The target was a cupin domain-containing protein from Halobacteria.

Target sequence: MSDEYSIVRVDDVEPKPSKSSGTDHVDLVEQLGCTEMRPKVWYLSPGDAMSYHRQTEQEELYYVLRGPGRMKIAGELLDVPEGTAVRIPPETNRQVLNDTDSEHVWLIVGAPPATDDGRPASGDD

Starting minibinder sequence: SEKEEIAEQNLINLTQMKERKSKFAIRKYRESGDTSEEALQELIEELKEVEERFIEVLALPVTNDQ

Computed backbone of the complex, before any changes:
């Protein structure tokens, strides 16, 4: 098998809901065949939120593709403007949410590759 | 078992999603000040969509993946 690059127009892929939170996403591991990272594009309609959770192995990069972004990290609610990158280590509690009237879009990348790495938020937050 | 714990957490999260989306829709209706029949029907349809989404997602495979 030769090593090949892959290309997808994310806008051409129909998003699917996550059982973890009911929010829509495109799984780029599926679409591109990623081996070392787990990138996803998430679409939050008004009122949507991902779960308040932590990861056990993965460091994650969160990037706001279409803002405004809203995020709870370690109990603190933050504004994350469009074009902002956030790095979150494992075990830190985090939640992406949309309490506005327009759609928000996030790129979220986790590495190293681990499936089912999410756990409920922990601690006194 | 671990799978049972994950399933329970998925259900908790989805119930919270339904509650959040319903509260958001109701608050939007209340804050609009619009008491027309059209505004009420729009709220009703939004709440129906929240319930339909909950049911659709409930049927998906159990996961810890975010």
């Amino acid at each position: 098998m030769s090593d090949e690059y892959s290309i997808v127009r994310v806008d051409d892929v129909e998003p699917k809901p996550s059982k973890s939170s009911g929010t829509d996403h495109v799984d780029l591991v599926e679409q591109l065949g990623c081996t070392e990272m787990r990138p996803k594009v998430w679409y939050l309609s008004p009122g949507d939120a991902m779960s308040y959770h932590r990861q056990t192995e993965q460091e994650e990069l969160y990037y706001v593709l279409r803002g405004p972004g809203r995020m709870k990290i370690a109990g603190e609610l933050l504004d994350v403007p469009e074009g902002t990158a956030v790095r979150i280590p494992p075990e830190t509690n985090r939640q992406v949410l949309n309490d506005t009237d327009s759609e928000h879009v996030w790129l979220i990348v986790g590495a190293p590759p681990a499936t089912d790495d999410g756990r409920p938020a922990s601690g006194d937050d | 078992s671990e799978k049972e714990e994950i399933a329970e957490q998925n259900l908790i999260n989805l119930t919270q999603m339904k509650e959040r989306k319903s509260k958001f829709a109701i608050r939007k209706y209340r804050e609009s000040g619009d008491t027309s029949e059209e505004a009420l029907q729009e709220l009703i349809e939004e709440l129906k969509e929240v319930e339909e989404r909950f049911i659709e997602v409930l049927a998906l495979p159990v996961t810890n993946d975010q």

All structures and binding effects described here were computed rather than measured.

The first step, N64Y, replaced an asparagine in the binder's C-terminal loop that packed and hydrogen-bonded with the target's Asp116 and Gly118. With N64Y in place, predicted binding fell. The variant could not be placed reliably on the target, leaving the cause unclear, and the starting design remained the running best.

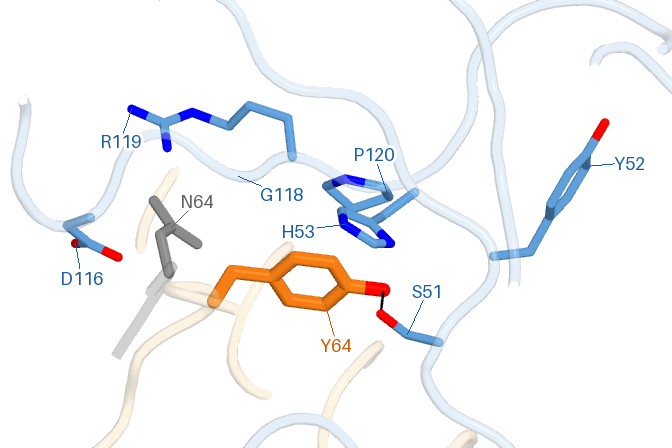
N64Y near target Asp116 and Gly118, with the old side chain gray, the new one orange and target residues blue. Only one of the repeated predictions is pictured each time, with dashes for its possible hydrogen bonds; only those that persist from model to model count as bonds in the text.

N10S and Q66L altered Asn10 in the first helix, which rested on target Lys19, and the terminal Gln66, which hydrogen-bonded to target Ser20, Ser51 and Lys40. Predicted affinity held steady, and neither replacement was kept. Leu66 packed without those bonds, Ser10 made only glancing contact, and binder Asp65 lost its salt bridges. New hydrogen bonds from the first helix may have compensated.

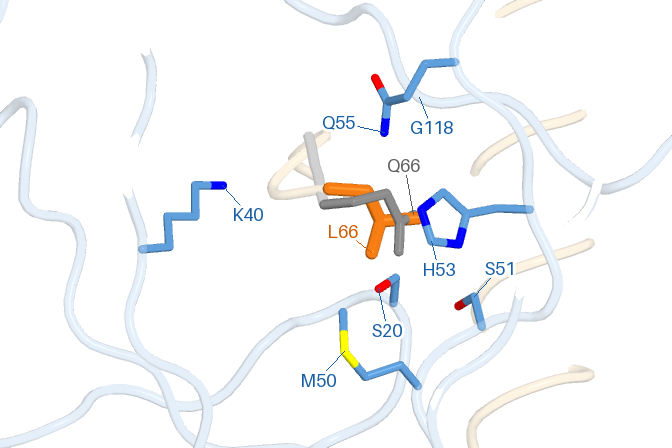
Q66L beside target Ser20, Lys40, Ser51 and His53.

E56R changed a second-helix glutamate that grazed target Pro17, while L60F changed a loop leucine lying against target Pro17 and Lys19. The variant was classed as lowering predicted affinity and was set aside. Arg56 packed on Pro17 and Phe60 kept the leucine's contacts, but binder Val57 lost touch with target Gly22. These small shifts did not clearly explain the decline.

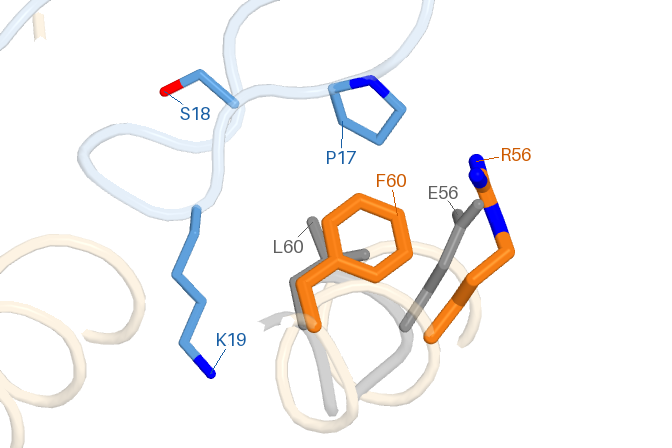
L60F and E56R near target Pro17, Ser18 and Lys19.

F24R replaced a first-helix phenylalanine that lay against the target's Pro46, Gly47, Asp99 and Thr100. The modelled grip was tighter than before, and the variant became the running best. Arg24 still packed on Pro46, but also hydrogen-bonded to the Thr100 backbone and formed a salt bridge with target Asp101. A long, positive side chain probably suited this acidic loop better than an aromatic ring.

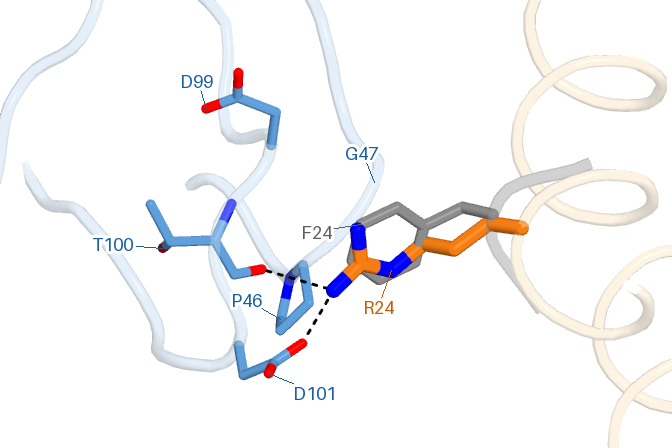
F24R beside target Pro46, Thr100 and Asp101.

L14E and V62I changed the first-helix Leu14, packed against target Lys19 and Ser21, and the loop residue Val62, which only brushed Lys19. Predicted binding deteriorated sharply against the running best, and both were dropped. No dependable pose emerged. Charge at a packing position was a plausible cause, though this step could not separate the replacements.

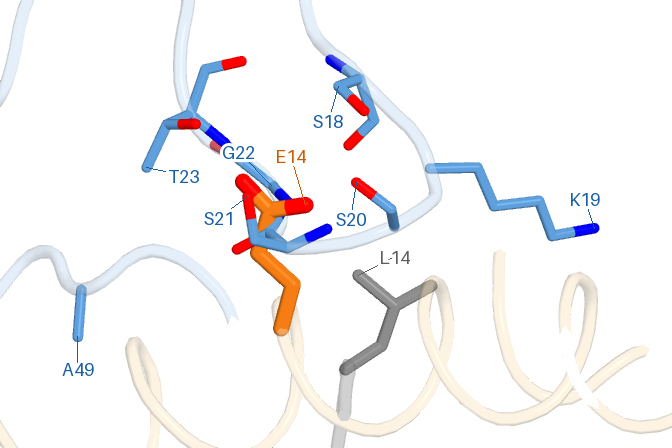
L14E, laid onto the earlier design's pose, near target Lys19 and Ser21.

R20Y was paired with V62T at that same peripheral loop site. Arg20, in the first helix, had hydrogen-bonded to the target's Gly47 backbone and packed on its Ala49. Computed engagement was greatly reduced, and the pair was discarded. Tyr20 rested on Gly47 without the bond, Thr62 remained marginal, and binder Lys21 lost its bond to target Pro46. Weaker anchoring of the helix may have contributed.

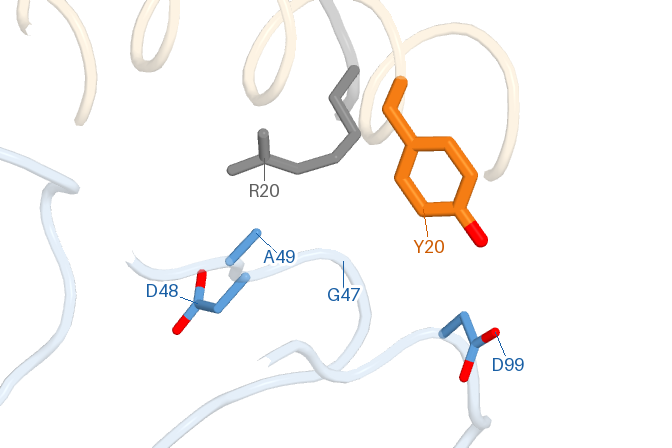
R20Y beside target Gly47, Asp48 and Ala49.

N64Y was then combined with Q66N. Asn64 lay along target Asp116 and Gly118, while Gln66 contacted target Lys40, Ser51 and His53. With both in place, predicted binding rose, giving a new running best. Tyr64 spread across the target's Ser20, Ser51, His53 and Gly118 to Pro120, and Asn66 hydrogen-bonded to Ser20 and Ser51. Since N64Y alone had fared worse, the ring perhaps needed a change at position 66 to settle, although Arg24 was also now present.

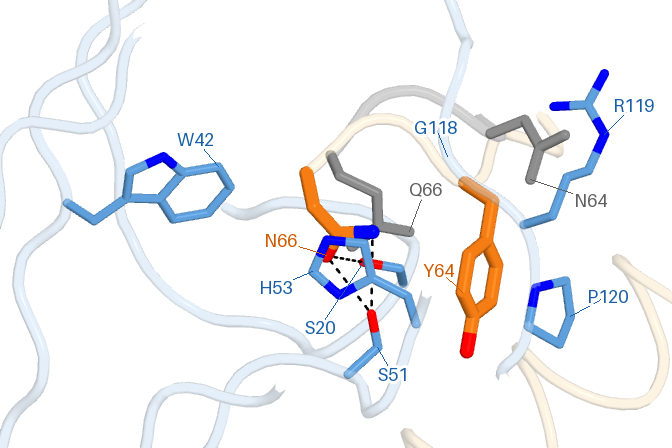
N64Y and Q66N among target Ser20, Ser51, His53 and Pro120.

I12E changed a first-helix residue with no lasting target contact. Alongside it, R53K changed a second-helix arginine that packed on target Pro17, hydrogen-bonded to Gly22 and formed a salt bridge with Asp24. Predicted affinity fell, and the pair was not retained. Neither new side chain engaged the target steadily. The lost salt bridge may have mattered, but so might an indirect effect of Glu12 on the helix.

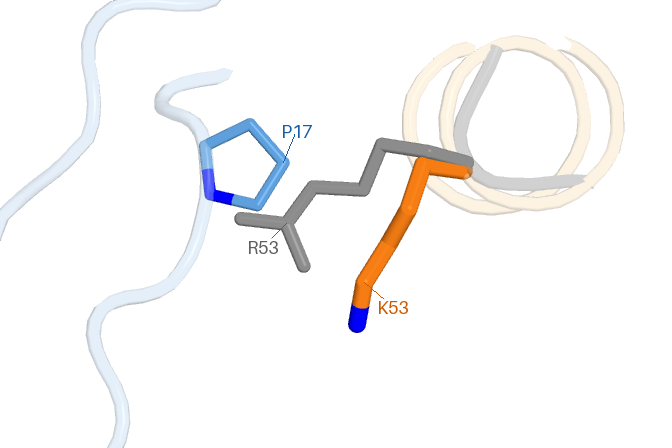
R53K near target Pro17, with the old binder laid onto the new pose.

R53K was next tried with N66E, which replaced the asparagine bonded to target Ser20 and Ser51. This variant was predicted to enhance affinity and became the running best. Lys53 now preserved the arginine's interactions, so lysine itself was compatible with the site. Glu66 hydrogen-bonded to the target's Ser18, Ser20, Ser21 and Ser51 and packed on its Trp42, Met50 and His53. A carboxylate accepting bonds from clustered serines offered a likely explanation, though the replacement was not isolated.

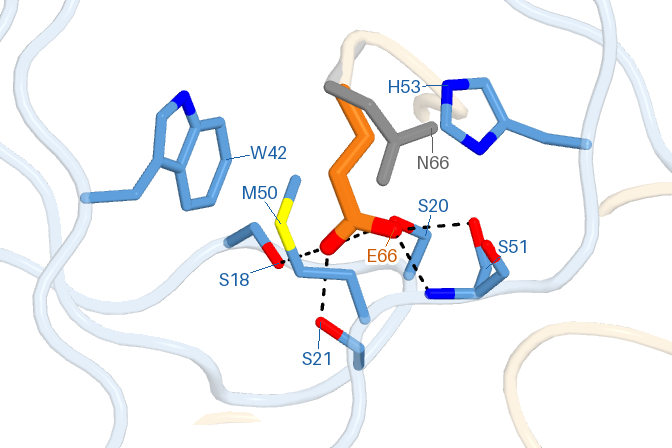
N66E among target Ser18, Ser20, Ser21, Trp42 and Ser51.

L14E alone replaced the leucine resting on target Ser21. The expected grip was far looser, and the leucine stayed. Again no reliable pose was found. This replacement therefore sufficed for a large predicted loss, possibly because close packing denied the carboxylate the water it needed.

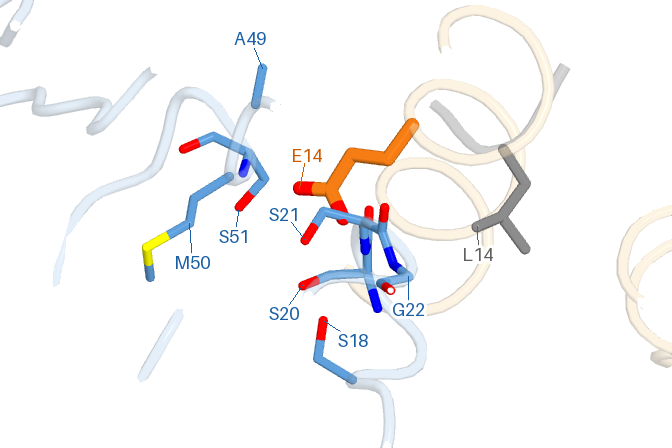
L14E, laid onto the earlier design's pose, near target Ser21 and Ala49.

N13V and A59Q changed the first-helix Asn13, hydrogen-bonded to the backbone of target Ser20, and the second-helix Ala59, which skimmed target Lys19. Predicted binding deteriorated greatly, and neither was kept. Val13 packed on target Ser21 and Ser51 but could not supply the side-chain bond, while Gln59 found no steady partner. Binder Tyr64 also left target Ser20, Ser51 and His53, suggesting that the disturbance reached the loop.

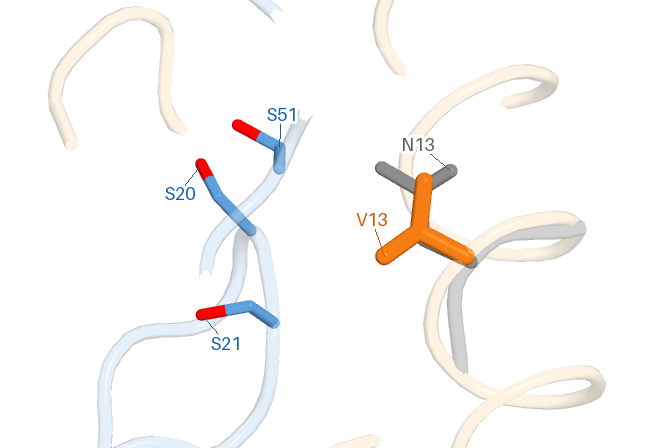
N13V beside target Ser20, Ser21 and Ser51.

R20A shortened the arginine that bonded to the target's Gly47 backbone. Modelled engagement was reduced, so Arg20 was retained. Alanine made no lasting contact and little else changed, suggesting that the arginine's reach and hydrogen bond were useful in themselves.

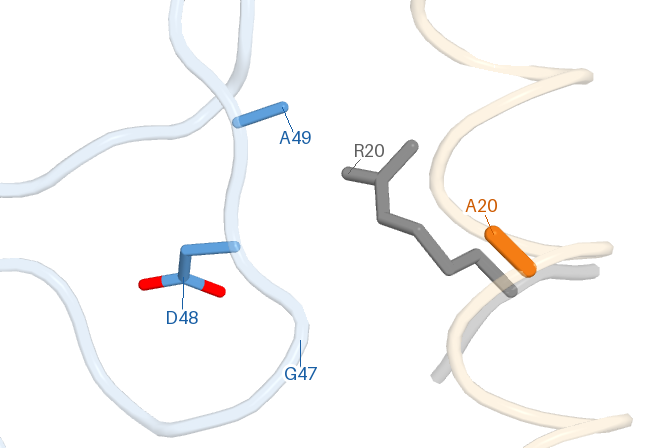
R20A near target Gly47, Asp48 and Ala49.

R24F and E66Q restored two starting residues, replacing the arginine paired with target Asp101 and the glutamate among the target's serines. With these in place, predicted binding fell steeply, and the running best stood. Phe24 lacked the arginine's polar interactions, Gln66 lost the bonds to target Ser20 and Ser21, and binder Tyr64 lost much of its packing. This fitted the idea that both charged residues helped, without apportioning the loss.

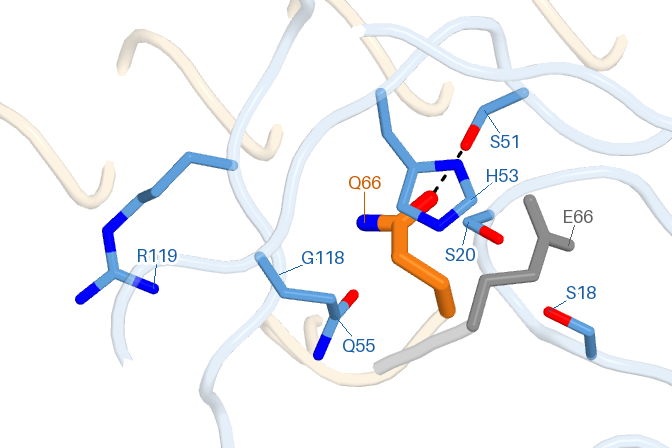
E66Q near target Ser18, Ser20, Ser51 and His53.

V57D changed a second-helix valine packed on target Pro17, Lys19 and Gly22, and D65H changed the loop aspartate that formed salt bridges with target Arg38 and Lys40. Computed affinity dropped sharply, and both were rejected. No trustworthy pose was obtained. Either placing charge on a packing surface or removing it beside basic residues could have been responsible.

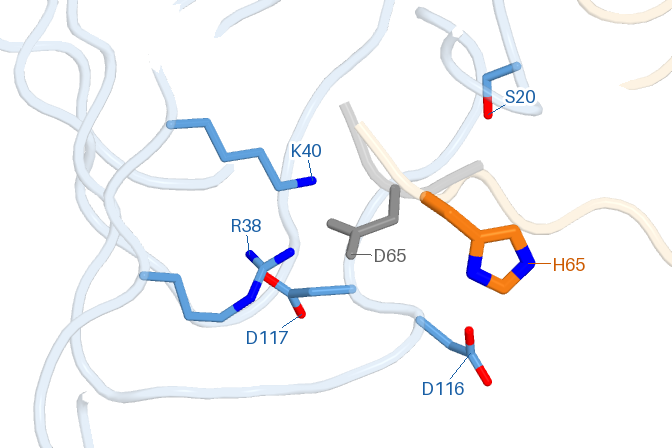
D65H near target Arg38, Lys40 and Asp116.

R20I and K21A replaced the first-helix Arg20, bonded to target Gly47, and Lys21, which bonded to the target's Pro46 backbone and formed a salt bridge with its Asp48. The variant was predicted to lower affinity greatly and was not carried forward. The pose shifted, bringing Ile20 against target Leu97, and binder Asn13 lost its bond to target Ser20. The basic pair had probably held the helix in register.

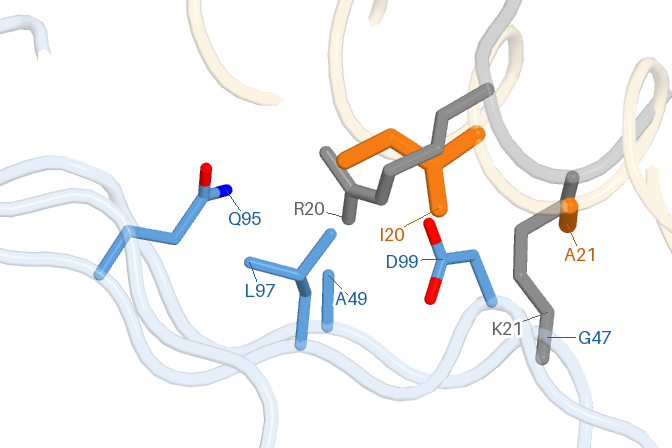
R20I and K21A near target Gly47 and Leu97, with the old binder laid onto the new pose.

N13V alone replaced the asparagine bonded to the target's Ser20 backbone. The predicted grip was much looser, and Asn13 stayed. Val13 merely packed on target Ser21, and binder Tyr64 again left target Ser20, Ser51 and His53. Because this occurred without A59Q, the asparagine appeared to support both helix and loop placement.

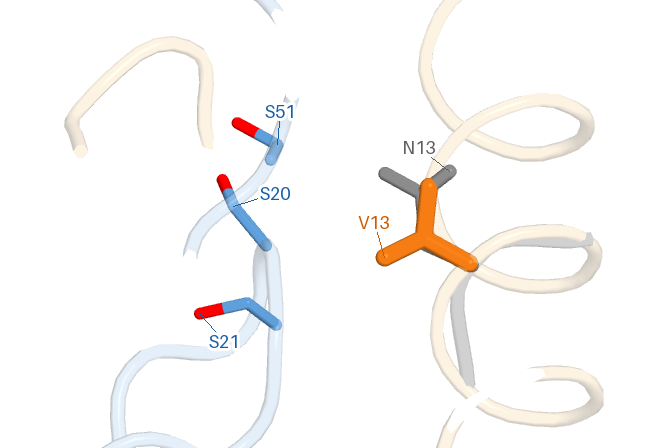
N13V alone beside target Ser20, Ser21 and Ser51.

The best design overall came from the ninth step and differed from the start by F24R, R53K, N64Y and Q66E. It was predicted to bind far better than the starting design, with a confidently modelled interface.

Final sequence: SEKEEIAEQNLINLTQMKERKSKRAIRKYRESGDTSEEALQELIEELKEVEEKFIEVLALPVTYDE

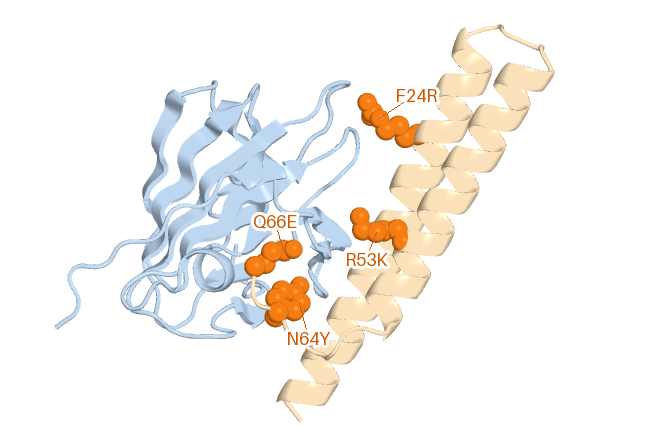
The final complex, with the target pale blue, the binder pale orange and side chains differing from the start as orange spheres.

On the binder's first helix, the predictions favored Asn13 for bonding to the target's Ser20 backbone, nonpolar Leu14 against its Ser21, and basic Arg20, Lys21 and Arg24 facing the target loops containing Asp48 and Asp101. The second helix was best served by lysine or arginine at 53, opposite target Asp24, with Val57 and the nearby Leu60 packed on target Pro17 and Lys19. At the binder's tail, the favored combination was aromatic Tyr64, Asp65 against target Arg38 and Lys40, and Glu66 among the target's serines, although these preferences rested on paired replacements. The predictions argued most directly against glutamate at 14, valine at 13 and shortening Arg20. More tentatively, they discouraged charge at 57, removing the charges at 21, 24, 65 or 66, and introducing Tyr64 while Gln66 remained.